Researcher: The target is a transposase-like protein from Burkholderiales, or possibly one domain of it: MNATTVAVDLAKSVFQVAEADAQGRITNSHRLTRTQFERFFANRQVDRVVMEACGSAHHWARSLTGRGLPVRLLPPAHVRRYCLRNKTDAADCAALLEAHRNPKIRDVRIKSVEQQAL

The starting antibody Fv, with each chain numbered sequentially, is: VH: QVQLVQSGAEVKETGESLNISCKVSGNSSTRHWMSWVRQMPGNGLEWMGRIYLRDSDTNYRPSFQGHVTISADKSTSTAYLQWRSLKASDTAMYYCARTERIRDPKNKLLGSFLIWGQGTMVTVSS VL: EIVMTQSPLTLPVTPGAPASISCRSSQSLLDGFGITPVDWYLQKPGQSPQLLIYLVSNRASGVPDRFSGSGSGTDFTLKISRVEAEDVGVYYCMQAGLYKDFGQGTRLEIK

Co-folded model of the target and the binder:
């Protein structure tokens, strides 16, 4: 059983993806197109997908959750506490993984299209 | 083969509590969402919410939020639907259903209910 | 919440005749990956629902090829090329996004 947490940092045209082991250590990193991102999950055992609850994250979270992937949205303020000084996409995935491991951080509820418009 | 086996029919009175169950039998990974679906007499299907068996992450349809509680015991691969205080309007057939995630690259995604429980009839009288 | 509207709600069909059931969503169902997650389910009398069609047009395992699905945008159709007695039951479309929203159902009857 390959238990894997997958952190996803969303950019306009690129998906920065980091896989982590049970200890939260990054084992692989990827820079994916949308099509590659979709196929990334088709052949993998994934315990949790983690994203920052910002901008477009609710849109992608709705799509992934509807397709059966276990998505967790993390509050931006809490993720920011783990950010390294260098604000690369890979560093953002590392911050997501660190925040995910903190049991005191509560998830942000994934909003419907209707809820997000309010 | 994987099966969803639900607890038996219930006849209750308004104000009583109730807990019905849905157990996965056979080869049972906990990496699945289990949903509850209500069917009131003479009516269609209504999705109520879901729980991820591995960690009990729970999502409710907003209209059911606060009216029922969905829970799970991952050690027994069992999901539960619970009422603190039943109303006559809770009279319905309740199904559990499981979404599948196929690893086959040709199947891009599955949010579909491939496996259904047999249903639990709940009758609430005043 | 996405409203899935089926028509007709009751469909009497002569054995051997074709049948067609319409389902319309209140908004586009195209997701961020360009996929439209629309399913069709059949609930035969006294049984649990069963999956017939997933992702608009793909038949589930064991579903006869007389069943077909089509559609795009907000309009979706289930067709049965030749109705048999075993096809009696209630047909539901469903959008399989974040929440699952069923249509109100179409009761297929043999007349």
């Amino acid at each position: 059983m390959n238990a894997t947490t997958v952190a996803v940092d969303l950019a306009k045209s690129v998906f920065q993806v980091a896989e982590a082991d049970a200890q939260g250590r990054i084992t692989n990193s990827h820079r994916l197109t949308r099509t590659q991102f979709e196929r990334f999950f088709a052949n993998r055992q994934v315990d949790r997908v983690v994203m920052e609850a910002c901008g477009s994250a609710h849109h992608w979270a709705r799509s992934l959750t509807g397709r059966g992937l276990p998505v967790r949205l993390l509050p931006p303020a809490h993720v920011r506490r783990y950010c390294l000084r260098n604000k690369t996409d890979a560093a953002d995935c590392a911050a997501l993984l660190e925040a995910h491991r903190n049991p005191k951080i509560r998830d942000v509820r994934i909003k419907s299209v209707e809820q997000q418009a309010l | 083969q994987v099966q969803l086996v639900q607890s038996g029919a219930e006849v209750k009175e308004t104000g009583e509590s109730l807990n019905i169950s849905c157990k996965v039998s056979g080869n049972s990974s906990t990496r699945h969402w289990m949903s509850w679906v209500r069917q009131m007499p003479g009516n269609g299907l209504e999705w109520m919410g879901r729980i991820y068996l591995r960690d009990s992450d729970t999502n409710y349809r907003p209209s059911f939020q606060g009216h029922v509680t969905i829970s799970a015991d991952k050690s027994t691969s069992t999901a539960y639907l619970q009422w603190r205080s039943l109303k006559a309007s809770d009279t319905a057939m309740y199904y559990c259903a499981r979404t599948e995630r196929i690893r086959d690259p040709k199947n891009k995604l599955l949010g579909s209910f491939l496996i259904w429980g047999q249903g639990t009839m709940v009758t609430v009288s005043s | 919440e996405i409203v899935m509207t089926q028509s007709p709600l009751t469909l009497p069909v002569t054995p051997g005749a074709p049948a067609s059931i319409s389902c319309r969503s209140s908004q586009s169902l195209l997701d961020g990956f360009g996929i439209t997650p629309v399913d069709w389910y059949l609930q035969k009398p006294g049984q649990s629902p069963q999956l017939l069609i997933y992702l608009v047009s793909n038949r589930a395992s064991g579903v006869p090829d007389r069943f077909s699905g089509s559609g795009s945008g907000t309009d979706f159709t289930l067709k049965i090329s030749r109705v048999e007695a075993e096809d009696v039951g209630v047909y539901y479309c469903m959008q399989a996004g974040l929440y699952k929203d069923f249509g109100q159902g179409t009761r297929l009857e043999i007349k």

Modeller: Every structure and effect discussed here is computed rather than measured.

Researcher: Assume HC G111A is introduced. Is binding predicted to drop?

Modeller: No, it's predicted to rise. In CDR-H3, the glycine only grazes target G66 and R67, whereas alanine packs against R67, so the added methyl probably fills a small gap. HC L109 also gains contact with target A42, although HC R101 leaves target L69 and LC K100 loses its hydrogen bond to the target G66 backbone. This becomes the best design so far, and we build on it.

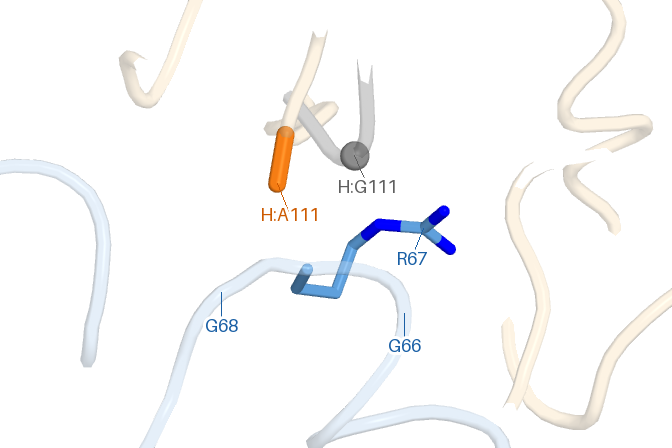
HC G111A beside target G66, R67 and G68, with the old side chain gray, the new one orange and target residues blue. Only one of the repeated predictions is pictured each time, with dashes for its possible hydrogen bonds; a bond that most other predictions lack is treated as absent in the text.

Researcher: How would you rate HC R54S/K108H with LC F33R for affinity?

Modeller: Strongly negative, the prediction says. The variant has no reliable docking, so only the old contacts can guide us. HC R54 forms a salt bridge with target D47, and HC K108 lies against target E38. LC F33, in CDR-L1, nestles among target F37, E38, W60, S63, L64 and R67. Putting a charge in that partly hydrophobic patch could be costly, but so could losing the salt bridge.

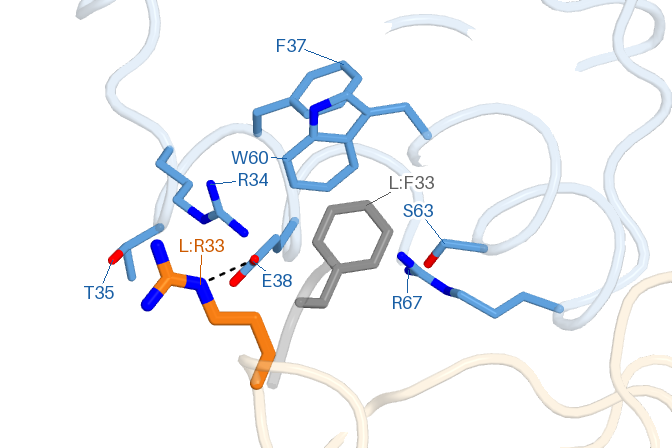
LC F33R with target F37, E38, W60, S63 and R67.

Researcher: Could HC R31N/N107L with LC F33R boost binding?

Modeller: No, predicted binding falls sharply, and again the complex is uncertain. Asparagine cannot reproduce the salt bridge from HC R31 to target D47, while HC N107 only skims target R39 and A42. LC F33R is a suspect common to both variants, though each also removes a charged partner of target D47.

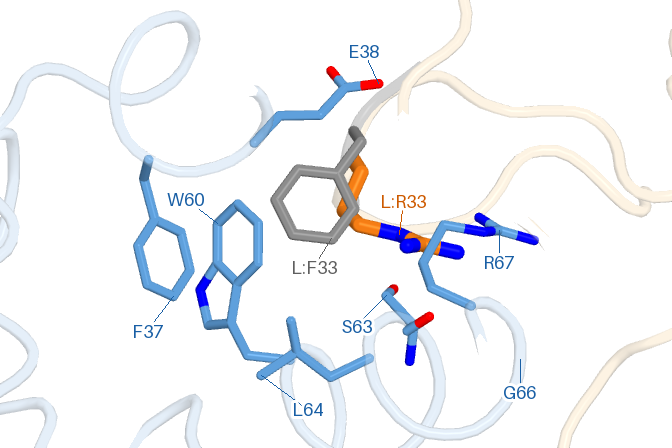
LC F33R, laid onto the earlier design's pose, with target F37, W60, L64 and R67.

Researcher: Is HC N107Q with LC Q27V/F33I a gain, a loss or neutral?

Modeller: A large predicted loss, with no trustworthy binding mode. HC N107 is peripheral, as is LC Q27 near target V113 and E114. That points toward LC F33I, which stays hydrophobic but gives up the flat ring, though this combination cannot settle it.

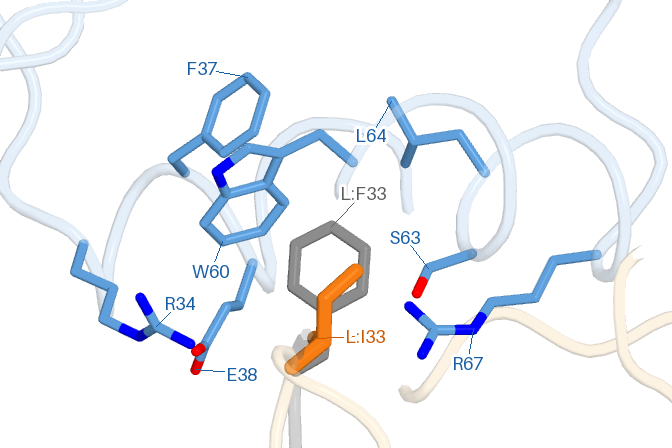
LC F33I with target F37, E38, W60, L64 and R67.

Researcher: Suppose we make LC L98I alone. Is binding predicted to drop?

Modeller: Yes, steeply, and the Fv can no longer be placed with confidence. This CDR-L3 leucine sits against target R62 and T65 on a helix and I110 on a loop. Isoleucine is the same size but branches closer to the backbone, so I infer that shape matters here.

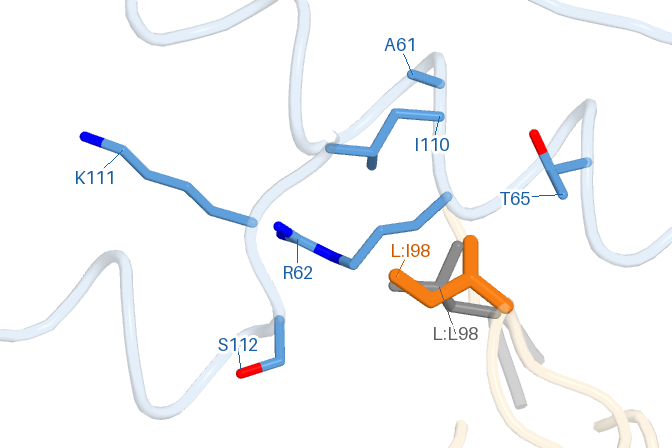
LC L98I with target R62, T65, I110 and S112.

Researcher: Rate HC D55R with LC D31N/G97V for affinity.

Modeller: Very negative in the prediction, with the docking unresolved. HC D55 pairs with target R48, and LC D31 with target R67. The variant turns the first pair into like charges and neutralizes the acid of the second. It also adds bulk at LC G97, close to target G66. Any of these could contribute.

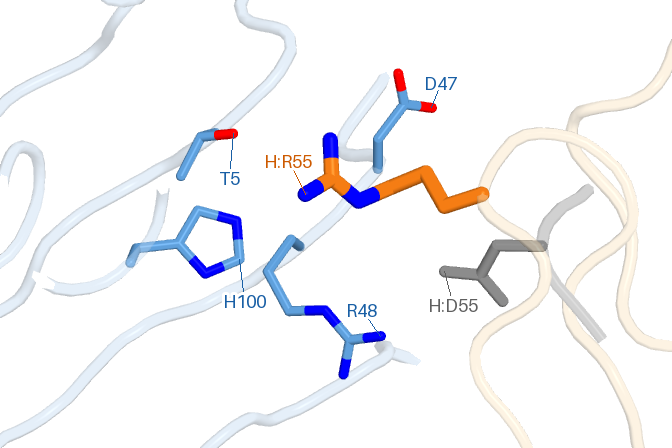
HC D55R near target D47 and R48.

Researcher: Could LC L98V strengthen binding?

Modeller: No, it's expected to weaken it greatly, and no dependable complex emerges. Valine branches early like isoleucine and is shorter, so it probably cannot span target R62, T65 and I110 as leucine does.

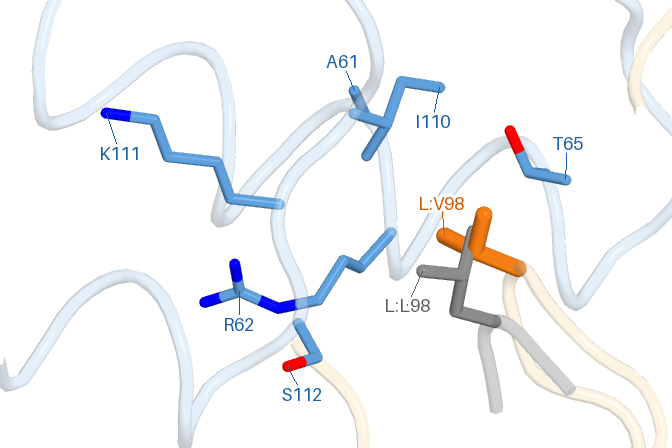
LC L98V with target R62, T65 and I110.

Researcher: How would you label LC A96F?

Modeller: A predicted loss. The CDR-L3 alanine hardly reaches target G66, and phenylalanine does pack there. LC L98, however, trades target T65 for S112, HC L109 leaves target A42, and HC R101 loses its hydrogen bond to the target F41 backbone. The ring seems to buy its contact by displacing others.

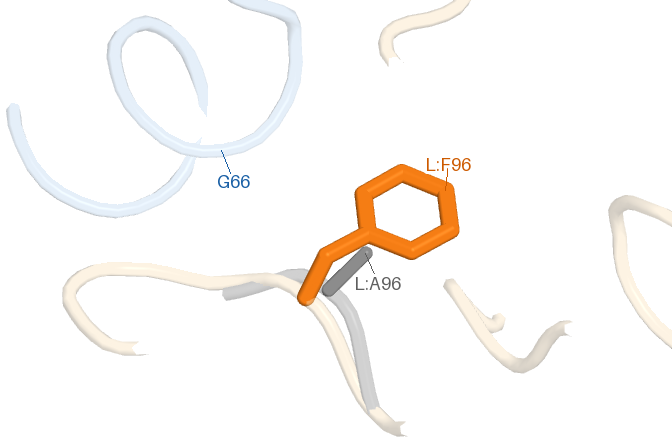
LC A96F beside target G66.

Researcher: Assume LC A96G instead. Is binding predicted to drop?

Modeller: No, it's predicted to stay about level. Glycine is as marginal to target G66 as alanine, and HC L109 picks up target L69. The methyl apparently contributes little. The best design so far keeps its alanine and still carries only HC G111A.

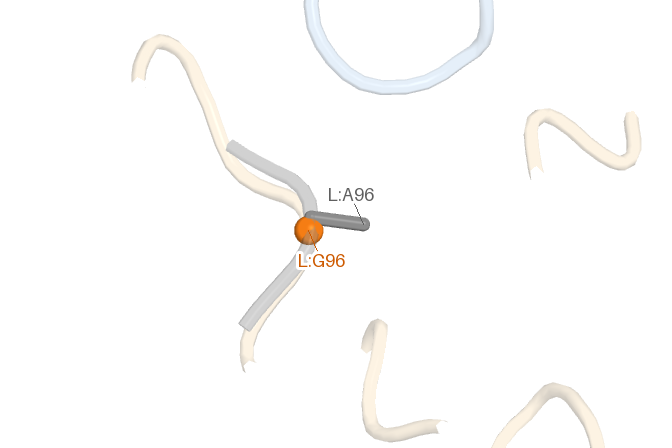
LC A96G, with no target residue near enough to draw.

Researcher: Is HC L110Y with LC A96I/G97K positive, negative or null?

Modeller: Heavily negative, as modelled, with no credible placement on the target. All three original residues lie at the fringe of target G66, with HC L110 also near R67. Each replacement is larger, so crowding is plausible, though I can't assign it to one mutation.

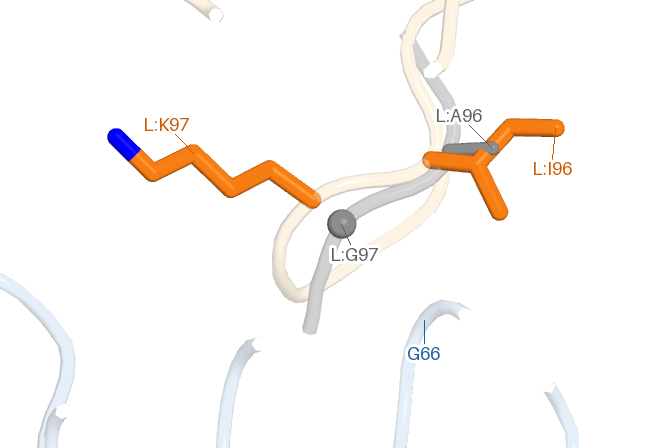
LC A96I/G97K, laid onto the earlier design's pose, near target G66.

Researcher: Could LC L98E improve affinity?

Modeller: No, computed binding is far weaker and the pose is unreliable. Glutamate might in principle pair with target R62, but it puts a charge where leucine packs against target T65 and I110. The site appears to need both leucine's shape and its nonpolar surface.

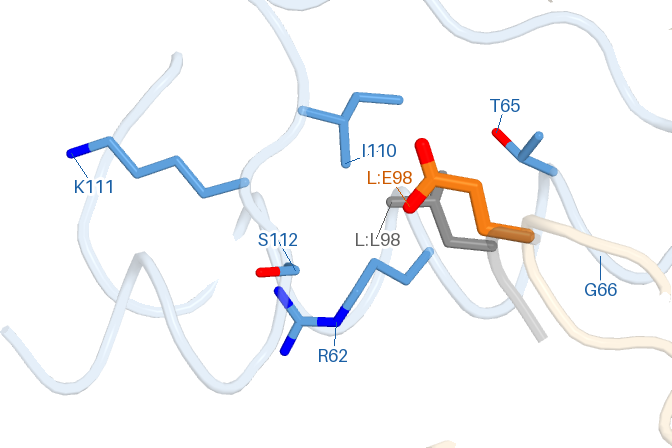
LC L98E with target R62, T65 and I110.

Researcher: Label HC R101Y with LC G32Y/L98T for binding.

Modeller: A major predicted loss, without a well-defined complex. HC R101 hydrogen-bonds to the backbone of target F41 and R44, which tyrosine is unlikely to match. LC G32 is close enough to target S63 for a backbone hydrogen bond, so a ring may not fit. Threonine also removes the sensitive LC L98. Their separate effects are unknown.

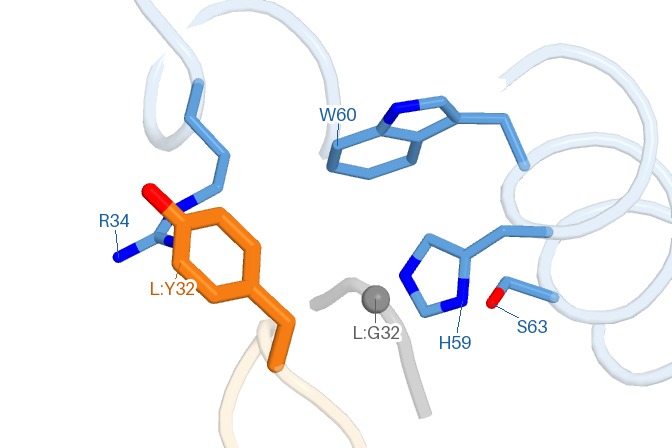
LC G32Y, laid onto the earlier design's pose, with target R34, H59, W60 and S63.

Researcher: Assume LC F33I by itself. Is binding predicted to drop?

Modeller: Yes, drastically, and the docking becomes uncertain. So this mutation is enough for the kind of loss seen when it accompanied HC N107Q and LC Q27V. Since both variants with arginine here also fare badly, the patch around target F37, W60 and L64 probably favors a broad aromatic face.

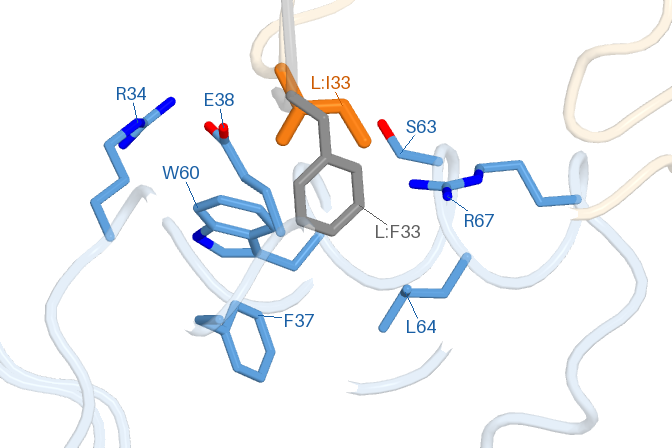
LC F33I with target F37, W60, S63, L64 and R67.

Researcher: Rate HC K108R with LC G32A/I35L for affinity.

Modeller: Strongly positive, according to the prediction. LC A32 keeps the backbone hydrogen bond to target S63 and adds packing against H59 and W60. HC R108 still lies against target E38, and LC L35 against target R67. LC K100 regains its hydrogen bond to the target G66 backbone, while HC L109 exchanges target A42 for L69. The alanine's new packing is an appealing explanation, but the credit belongs to the set. All three join HC G111A in the new best design so far.

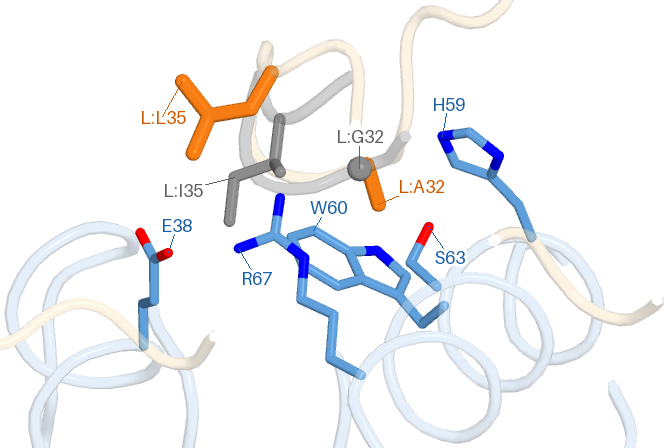
LC G32A/I35L with target H59, W60, S63 and R67.

Researcher: Could HC D57Y/L109Y with LC D31T boost binding further?

Modeller: No, it's predicted to reduce it greatly. HC Y57 packs against target R48, R72 and D107, and hydrogen-bonds to D107 and the V71 backbone. It ends the aspartate's like-charge encounter with D107, but gives up the salt bridge to R48. LC T31 likewise loses the bridge to target R67.

HC L109 packs against target F41, R67 and L69 and makes backbone hydrogen bonds to E38 and R67, whereas tyrosine merely brushes A42, N43 and R67. HC R108 also leaves target E38, and HC Y52 loses its bond to the target V46 backbone. Together these losses seem to outweigh the new contacts.

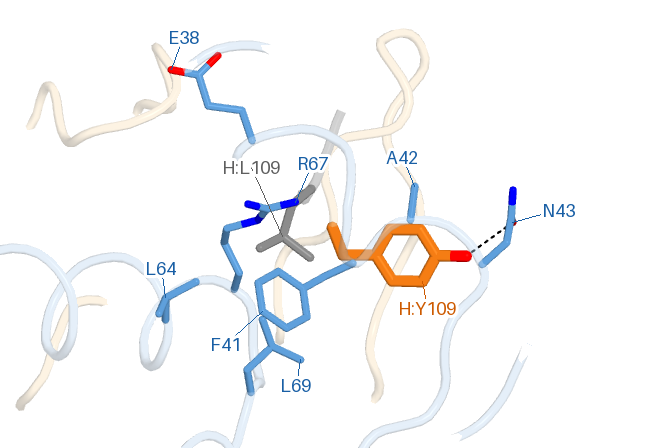
HC L109Y with target E38, F41, A42, N43, R67 and L69.

Researcher: Gain, loss or neutral for HC R31E/N107R with LC G97L?

Modeller: A severe predicted loss, with no convincing bound arrangement. HC R31 rests on target Q45 and pairs with D47, which glutamate would be expected to repel. HC R107 could bring like charge near target R39, and LC L97 adds bulk near target R62 and G66. The cause could be any or all of them.

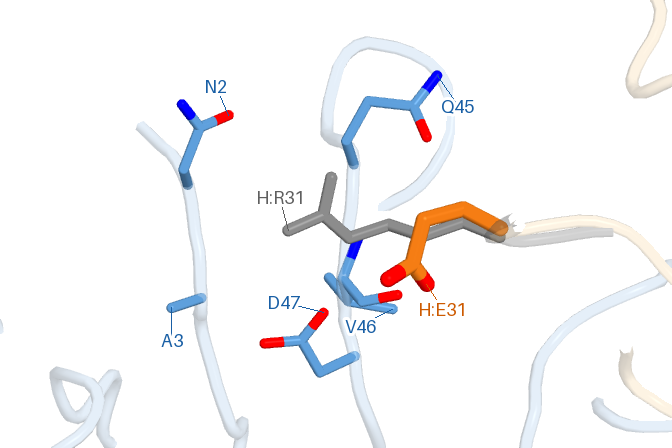
HC R31E, laid onto the earlier design's pose, with target Q45, V46 and D47.

Researcher: Assume HC R108L. Is binding predicted to drop?

Modeller: Yes, it's predicted to drop. Arginine packs against target E38, while leucine contacts A42 instead. A long, positive side chain probably suits that acidic neighbor better, although no salt bridge is modelled. This doesn't tell us whether arginine beats the original lysine.

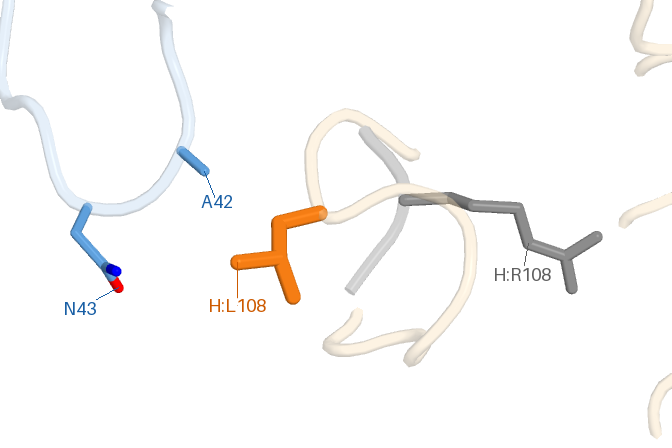
HC R108L, with the old binder laid onto the new pose, near target A42 and N43.

Researcher: Which design is best overall?

Modeller: The one with HC K108R/G111A and LC G32A/I35L. Its modelled interface is confident, and its predicted binding is far better than the starting design's.

Its sequence is: VH: QVQLVQSGAEVKETGESLNISCKVSGNSSTRHWMSWVRQMPGNGLEWMGRIYLRDSDTNYRPSFQGHVTISADKSTSTAYLQWRSLKASDTAMYYCARTERIRDPKNRLLASFLIWGQGTMVTVSS VL: EIVMTQSPLTLPVTPGAPASISCRSSQSLLDAFGLTPVDWYLQKPGQSPQLLIYLVSNRASGVPDRFSGSGSGTDFTLKISRVEAEDVGVYYCMQAGLYKDFGQGTRLEIK

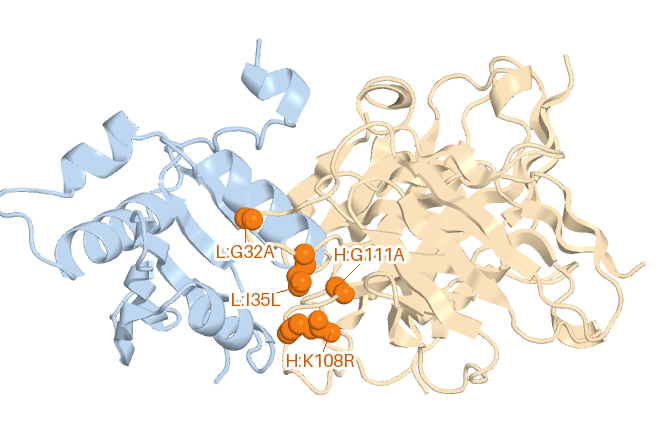
The final complex, with the target pale blue, the binder pale orange and side chains that differ from the start as orange spheres.

Researcher: What does this target want from a binder?

Modeller: The predictions favor closely fitted packing on its helices. The clearest cases are phenylalanine at LC 33, against target F37, W60 and L64, and leucine at LC 98, against target R62, T65 and I110. Alanine at HC 111 helps beside target R67, and arginine beats leucine at HC 108 beside target E38. Alanine at LC 32 and leucine at LC 35 are supported only as part of a combination.

They also favor keeping complementary charges: HC R31 and R54 for target D47, HC D55 and D57 for target R48, and LC D31 for target R67. HC L109 and R101 add packing and hydrogen bonds around target F41. The evidence for these comes from modelled contacts and combined mutations, so it is less direct.

What they disfavor is replacing the LC 33 ring, putting early-branching or acidic side chains at LC 98, and adding bulk near target G66, where LC 96 does best with alanine or glycine.